Mutating a nanobody against a bacterial SinR family protein

Target sequence: MAVYIISYDLNKQKNYPALYDAIKSAGTNWCHPMDSTWLVVSSATSSVIRDHIARAMDKDDSLLVCKVAKGDSAWRGLSQQVSDWLKANL

Starting nanobody: EVQLVESGGGLVQAGESLRLSCAASGSTSSIRLVGWYRQPPGKQREGVAAIDSSGETDYAESVKGRFAISKANAKNTVYLQMNSLRPEDTAVYYCKVWSDVADYWGQGTQVTVSS

In silico complex, binder last:
């Protein structure tokens, strides 16, 4: 299992619930700390995760998926629930 | 955590309007997206409308042009204005919040549209 950071830019008139459902189903655990940034725990590769999420996106939307190295993370201005999630998973 | 209270449901005649409210409390700064779902009698729950933190909206085709979702950020409240109601809009309407680490559902409010 690895942790992936996911970031996107969407055009207007998107089906946000379908995108959210796709991101959550790309992994076994998820966190949505900022409007267009998610973290997911998954055994899949970054390209598999990208293709899965992209099915819920328009072709002119942007998507980035990167594997996160554990043991060196810092954050500020995030909720306590997000902070707890990050401590548990990064 | 986020707590949700729906209100504004009731019995109305076809062609009339209702406005549903979903008031959120608790960790409201963690809310990413708010939406309305409905469950018609004997059918599965279906999406109706959603609004994100920037105010962008999304609608099911069956309600486009008749329903409008909006928010009042100062009150942590999302509204569903339902115009030109039809008997097929009869359902229990649920507020859903997508949050940073969890999703939350309201208890539901009944809307009944008689002919």
């Amino acid at each position: 299992m690895a942790v992936y950071i996911i970031s996107y830019d969407l055009n207007k008139q998107k089906n946000y619930p379908a995108l959210y459902d796709a991101i959550k189903s790309a992994g076994t655990n998820w966190c949505h700390p900022m409007d267009s940034t998610w973290l997911v725990v998954s055994s899949a590769t970054s390209s598999v995760i990208r293709d899965h999420i992209a099915r819920a996106m328009d072709k002119d939307d942007s998507l980035l998926v990167c594997k996160v190295a554990k043991g060196d993370s810092a954050w500020r201005g995030l909720s306590q629930q997000v902070s707890d999630w990050l401590k548990a998973n990064l | 955590e986020v707590q949700l209270v729906e209100s504004g449901g009731g019995l109305v005649q076809a062609g009339e309007s209702l406005r549903l409210s979903c008031a959120a409390s608790g960790s409201t700064s963690s809310i990413r997206l708010v939406g309305w779902y409905r469950q018609p009698p004997g059918k599965q729950r279906e999406g109706v409308a959603a609004i994100d933190s920037s105010g962008e909206t999304d609608y099911a085709e069956s309600v486009k042009g008749r329903f409008a979702i909006s928010k009042a950020n100062a009150k942590n409240t999302v509204y569903l204005q339902m115009n030109s109601l039809r008997p097929e809009d009869t359902a229990v309407y649920y507020c859903k919040v997508w949050s940073d680490v969890a999703d939350y559902w309201g208890q539901g409010t009944q809307v009944t549209v008689s002919s």

The site on the target combined a helical face bearing Tyr16, Pro17, Tyr20 and Lys24, a strand and loop running from Trp30 to Asp35, and a patch from Gly77 to Trp85. The nanobody began with Arg32 and Leu33 of CDR1 on the loop and the helical face, respectively, and with CDR2 near target Tyr16. CDR3 stretched from the helical face to target Trp85. Numbering is sequential along each chain, with no antibody scheme applied. Every structure and every verdict on binding here comes from computation, not from experimental measurement. Mutations are always in the nanobody, and each candidate was compared with the parent sequence, the best design up to that point.

Val101Gly/Asp103Gly, in CDR3, made predicted binding much weaker. Val101 had rested against target Gln81, Val82 and Trp85, while Asp103 had formed a salt bridge with target Lys24 and touched Trp30. The candidate could not be docked reliably. Glycine removes both side chains and loosens the backbone, and either effect could have contributed.

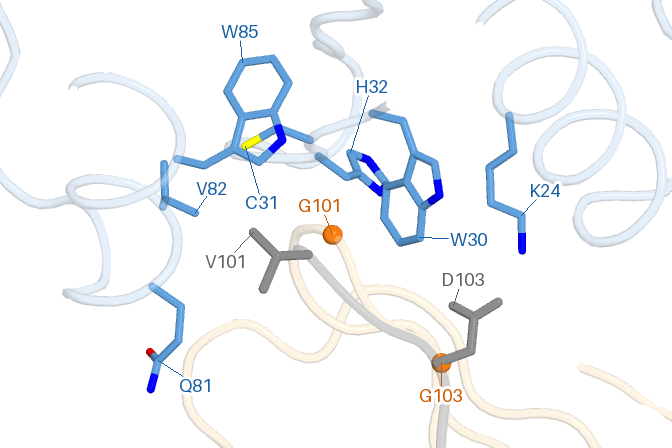
Val101Gly/Asp103Gly laid onto the parent's pose near target Lys24, Trp30, Val82 and Trp85, with old side chains in gray, new ones in orange and target residues in blue. Here and below, any dashes link polar atoms that lie close in one sampled model; some don't hold up in repeat predictions, and the text doesn't count them.

Asp103Ile on its own weakened predicted binding. Isoleucine cannot form the salt bridge with target Lys24, and no dependable pose emerged to show what it did instead. In this parent, a hydrophobic side chain apparently did not make up for the charge pair.

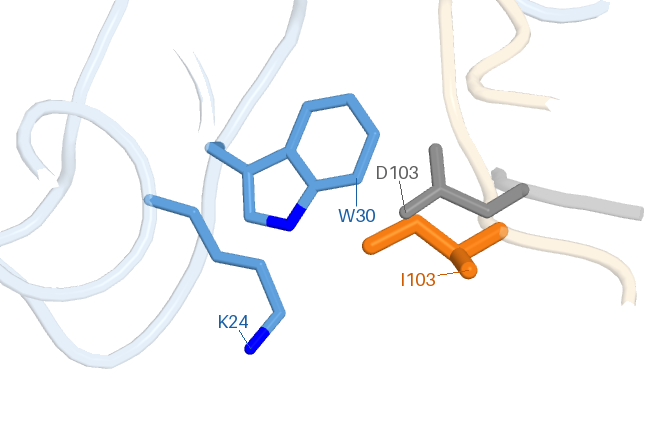
Asp103Ile beside target Lys24 and Trp30.

With Ser30Arg/Val101Met, predicted binding was stronger, and the candidate became the parent sequence. In CDR1, Ser30 had made no consistent contact, whereas Arg30 reached target Ser79 and Gln81. Met101 kept valine's partners, Gln81, Val82 and Trp85, and added target Cys31, as a longer, flexible hydrophobic chain might. Nanobody Lys96 also no longer sat near the like charge of target Lys24. Both mutations extended the interface, so the credit could not be divided.

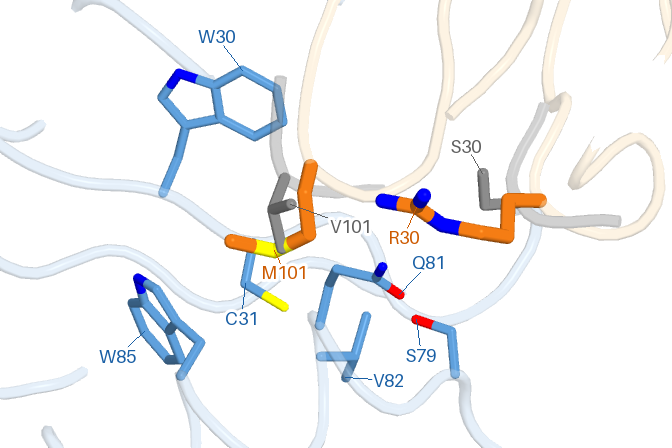
Ser30Arg/Val101Met with target Cys31, Ser79, Gln81, Val82 and Trp85.

Predicted binding was weaker for Arg32Tyr/Trp98Met. Tyr32 preserved arginine's hydrogen bonds to the backbone of target His32 and Pro33 and added contacts with Tyr20 and Asp35. In CDR3, however, Trp98 had lain against target Pro17 and Tyr20, and Met98 only grazed Tyr20 and Lys24. Nanobody Arg30 also left Ser79 and Gln81 for Asp35. Losing the broad indole surface was a plausible cause, though it was not tested alone.

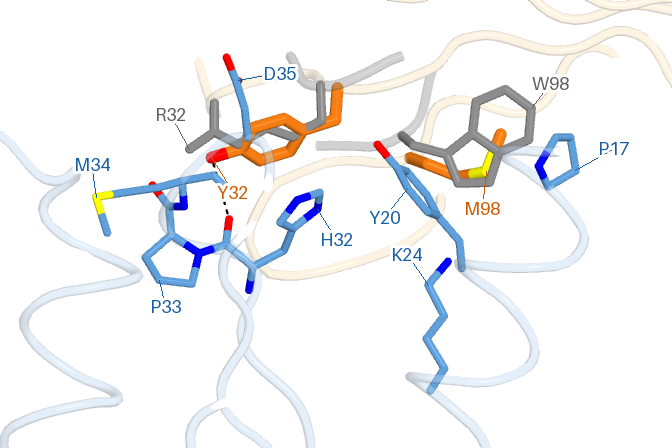
Arg32Tyr/Trp98Met with target Pro17, Tyr20, His32, Pro33 and Asp35.

Ser99Asp, in CDR3, led to weaker predicted binding. Serine and aspartate both merely brushed target Trp30 and His32, so the direct contacts explained little. Elsewhere, nanobody Ser53 lost a hydrogen bond to target Asp35 and Lys96 again approached target Lys24, suggesting a small shift in the pose.

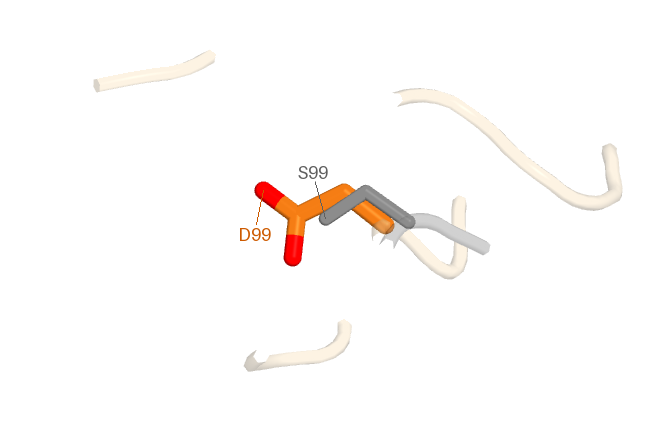
Ser99Asp, with no target residue near enough to be drawn.

Asp52Glu/Asp103Ile strengthened predicted binding, and both mutations were carried forward. In CDR2, Asp52 had hydrogen-bonded to target Tyr16. The longer Glu52 stayed against that ring but bonded to Tyr20, at the price of approaching the like charge of target Asp35. Ile103 exchanged the salt bridge for nonpolar contact with target Lys24 and Trp30, and nanobody Arg30 gained contacts with target Leu78 and the Gly77 backbone. Since Asp103Ile alone had been unfavorable in the starting design, its effect may have depended on context, or Glu52 may have outweighed a cost.

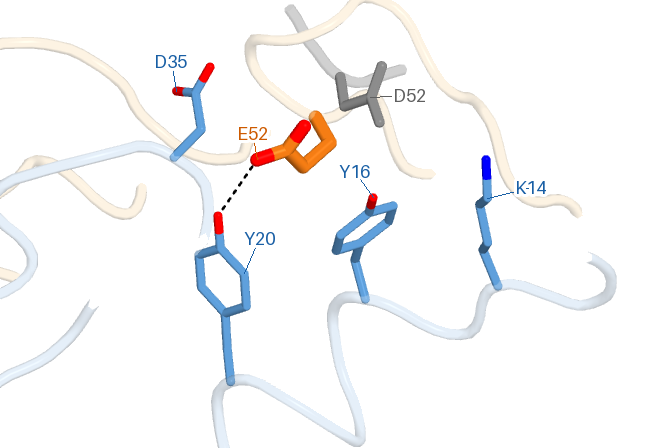
Asp52Glu among target Lys14, Tyr16, Tyr20 and Asp35.

Arg32Asn/Ser53Asn left predicted binding about the same, and the parent sequence stayed. Asn32 still hydrogen-bonded to target Tyr20 and His32 but lacked arginine's contacts with Pro33 and Met34 and its salt bridge to Asp35. In CDR2, Asn53 bonded to target Asp35 just as serine had. Nanobody Arg30 left Gly77 and Leu78 to take over Met34 and the salt bridge, which may have compensated.

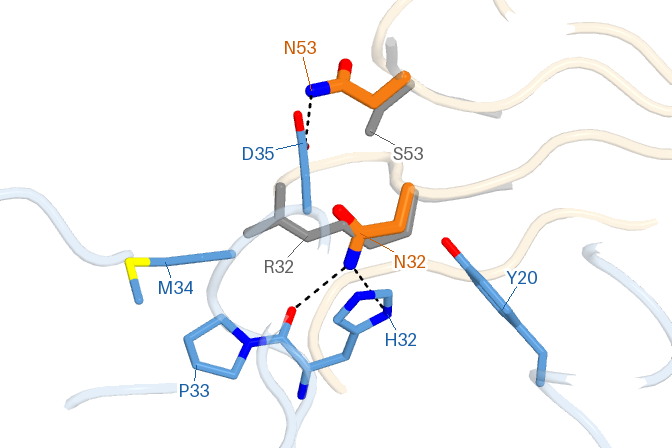
Arg32Asn/Ser53Asn with target Tyr20, His32, Pro33, Met34 and Asp35.

For Ser53Ala/Ser99Phe, predicted binding was much weaker. Alanine has no hydroxyl, and the hydrogen bond from position 53 to target Asp35 disappeared. Phe99, for all its size, only skimmed target Trp30, and nanobody Arg30 lost its hold on Gly77 and Leu78. The missing bond, an awkward ring in CDR3 or both could have been responsible.

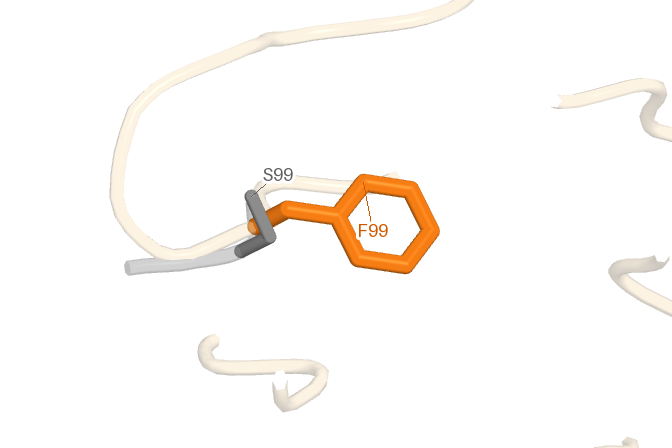
Ser99Phe, which has no target residue within drawing range.

Ala50Leu/Met101Leu sharply weakened predicted binding. Ala50 in CDR2 had touched target Pro17, and Met101 had spanned target Cys31, Gln81, Val82 and Trp85. The candidate had no trustworthy pose, so crowding at position 50 and a poor fit of leucine at 101 both remained conjectures.

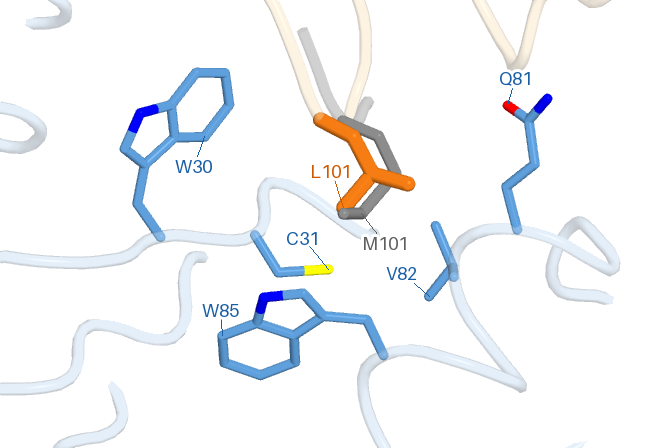
Met101Leu near target Trp30, Cys31, Gln81, Val82 and Trp85.

Leu33Phe/Asp58Gln gave much weaker predicted binding. Phe33 met the same target residues as leucine, Tyr16, Pro17 and Tyr20. Gln58 in CDR2 gained a hydrogen bond to the backbone of target Lys14, which aspartate had hardly reached. Yet nanobody Arg32 lost Tyr20 and Ala50 lost Pro17, as though the larger ring had nudged its neighbors off the helix.

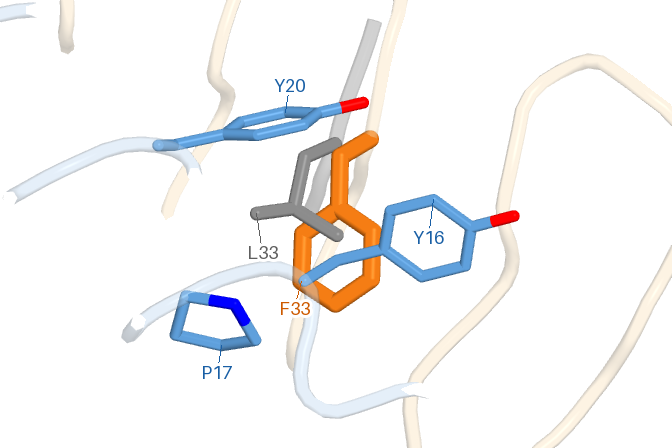
Leu33Phe against target Tyr16, Pro17 and Tyr20.

Predicted binding was far weaker with Leu33Ile. No convincing pose replaced the one in which leucine nestled against target Tyr16, Pro17 and Tyr20. The two side chains are isomers that branch at different carbons, so this position appeared to depend on shape as well as hydrophobicity.

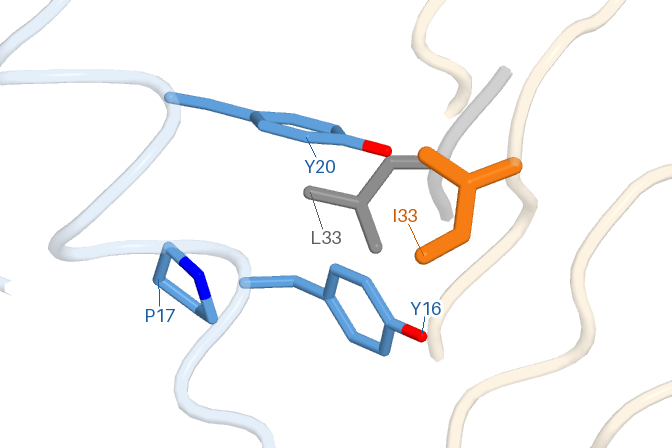
Leu33Ile next to target Tyr16, Pro17 and Tyr20.

Ser99Gly made predicted binding weaker. Glycine kept only a glancing contact with target Trp30, and the adjacent nanobody Trp98 lost its own contact with that residue. Taken with the aspartate and phenylalanine candidates, this suggested that Ser99 helped to shape CDR3 while offering the target little directly.

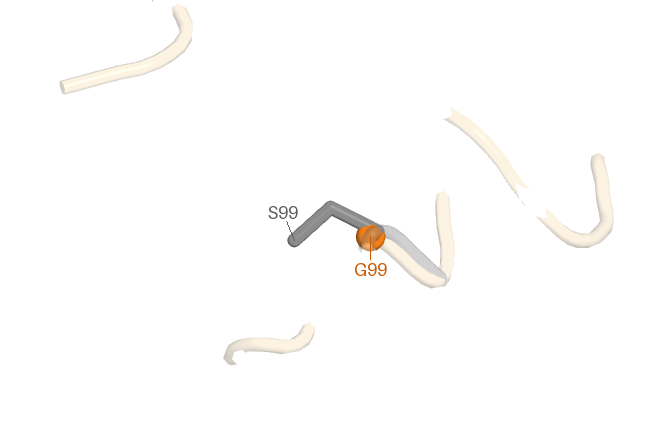
Ser99Gly, with no target residue close enough to show.

With Leu33Pro/Asp58Asn, predicted binding became much weaker, and the complex could not be modelled with confidence. Proline would shorten the reach toward target Tyr16, Pro17 and Tyr20 and constrain the CDR1 backbone. Asp58 had been only at the fringe of target Lys14, Asn15 and Pro17, making position 33 the likelier cause, although the pair was not separated.

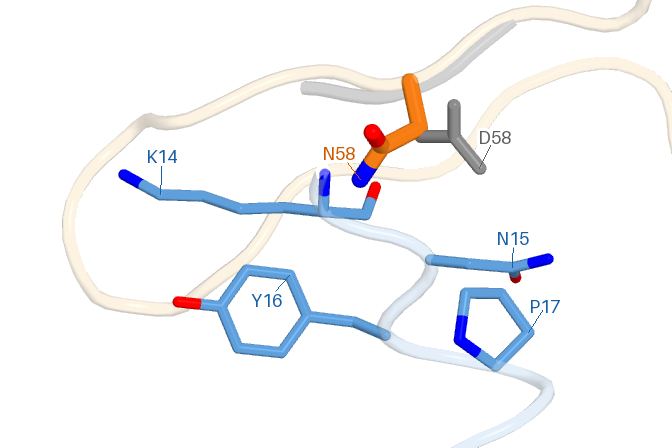
Asp58Asn laid onto the parent's pose near target Lys14, Asn15, Tyr16 and Pro17.

Thr28Ile, in CDR1, gave stronger predicted binding and entered the parent sequence. Neither threonine nor isoleucine made lasting contact with the target. The neighboring Ser29 gained a hydrogen bond to target Ser79, while the backbone of nanobody Arg32 lost one to Tyr20. The benefit was presumably indirect, perhaps through how CDR1 settled.

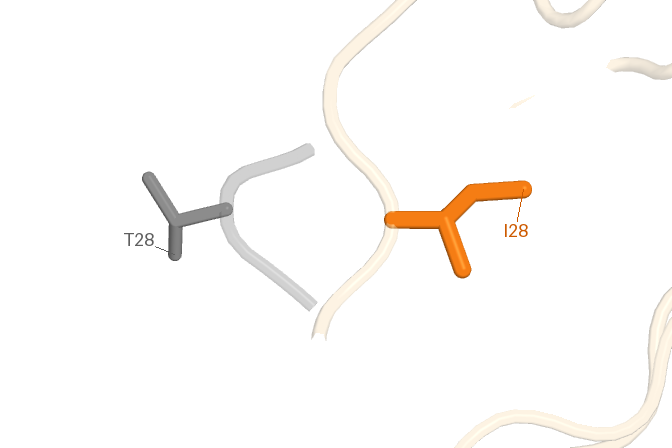
Thr28Ile, with the old nanobody laid onto the new pose and no target residue near enough to be drawn.

Met101Trp resulted in far weaker predicted binding. Methionine had fitted among target Cys31, Gln81, Val82 and Trp85, whereas the tryptophan candidate found no reliable placement. A rigid double ring was probably too bulky for that space.

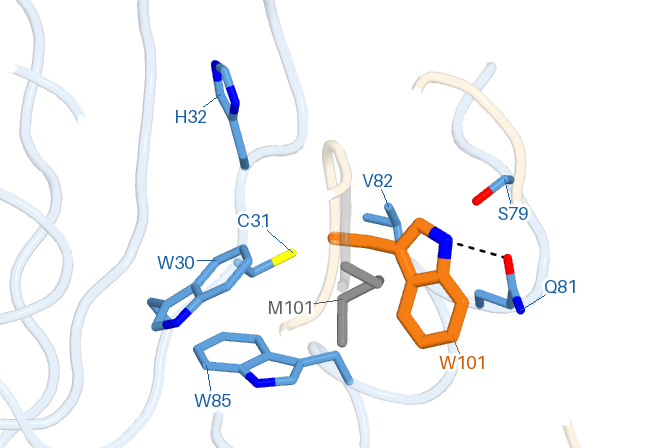
Met101Trp amid target Cys31, Gln81, Val82 and Trp85.

Leu33Trp/Trp98Leu greatly weakened predicted binding. By then Trp98 covered target Tyr20, Asp21, Lys24, Trp30 and Trp38, and Leu33 still lay on Tyr16, Pro17 and Tyr20. The exchange yielded no credible pose. It may have overfilled one position and underfilled the other, despite preserving the overall composition.

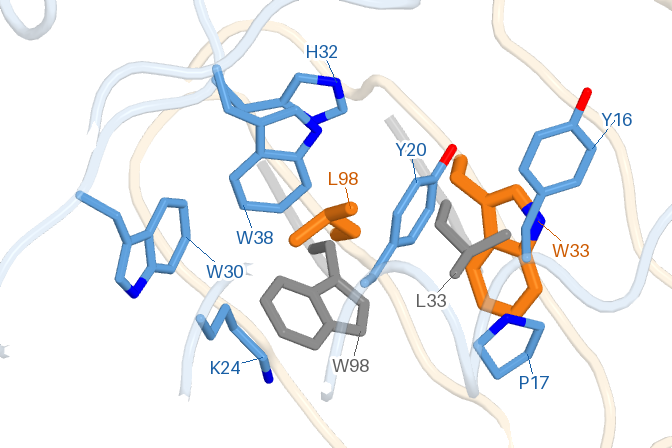
Leu33Trp/Trp98Leu with target Tyr16, Pro17, Tyr20, Lys24, Trp30 and Trp38.

Predicted binding was much weaker for Met101Ile. Isoleucine touched the same target residues as methionine, Cys31, Gln81, Val82 and Trp85, and nanobody Glu52 even regained a hydrogen bond to target Tyr20. The contacts did not explain the loss. Methionine's flexibility may have allowed a better fit, but branching could hardly be forbidden, since valine had occupied this patch at the start.

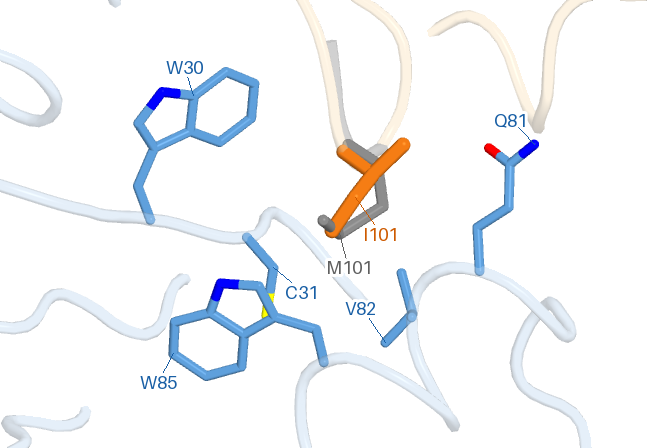
Met101Ile with target Cys31, Gln81, Val82 and Trp85.

Ser29Asn left predicted binding essentially unchanged and was not kept. Asn29 made no regular target contact, so serine's hydrogen bond to target Ser79 was lost, as was nanobody Arg30's contact there. That bond therefore seemed dispensable, and an unlikely sole explanation for the gain from Thr28Ile.

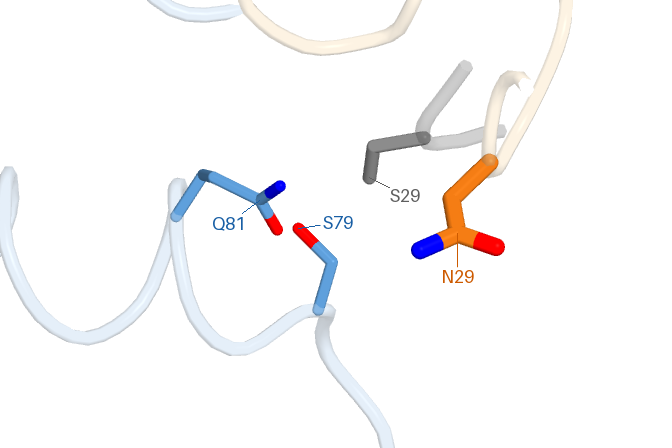
Ser29Asn near target Ser79 and Gln81.

The best design overall carried Thr28Ile/Ser30Arg/Asp52Glu/Val101Met/Asp103Ile. Its predicted binding was much stronger than that of the starting nanobody, and its interface was modelled with confidence.

Final nanobody: EVQLVESGGGLVQAGESLRLSCAASGSISRIRLVGWYRQPPGKQREGVAAIESSGETDYAESVKGRFAISKANAKNTVYLQMNSLRPEDTAVYYCKVWSDMAIYWGQGTQVTVSS

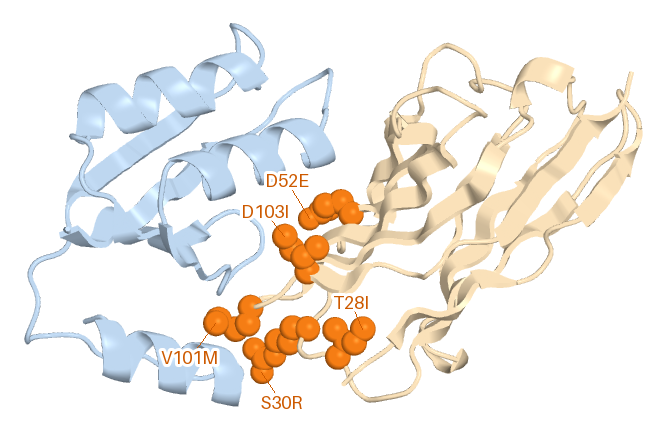
The whole final complex, with the target in pale blue, the nanobody in pale orange and the side chains that differ from the start as orange spheres.

Against this target, the predictions favored closely fitted hydrophobic side chains at the center of the interface. These were nanobody Leu33 on target Tyr16, Pro17 and Tyr20, and the flexible Met101 among target Cys31, Gln81, Val82 and Trp85. The broad ring of Trp98 also lay between target Tyr20 and Trp30, although it was only ever replaced alongside another mutation. Ile103 against target Lys24 and Trp30 was favored only in the company of Glu52, Arg30 and Met101, and Ile28 helped without touching the target.

Around that core, the favored design used polar side chains: Arg30 reaching target Gly77 to Ser79, Arg32 on the His32 to Asp35 loop, Glu52 against Tyr16 and a hydrogen-bond donor at 53 facing Asp35. Asparagine was tolerated at 29, and at 32 and 53 together. Nanobody Asp100 formed a backbone hydrogen bond with target His32, and Glu56 and Lys96 made salt bridges with target Lys14 and Asp21, respectively, but none of these was mutated. The predictions argued against changing the shape of Leu33, shrinking Trp98, replacing the small polar Ser99, or trading Met101 for a bulkier or stiffer side chain, even one that reached the same target residues.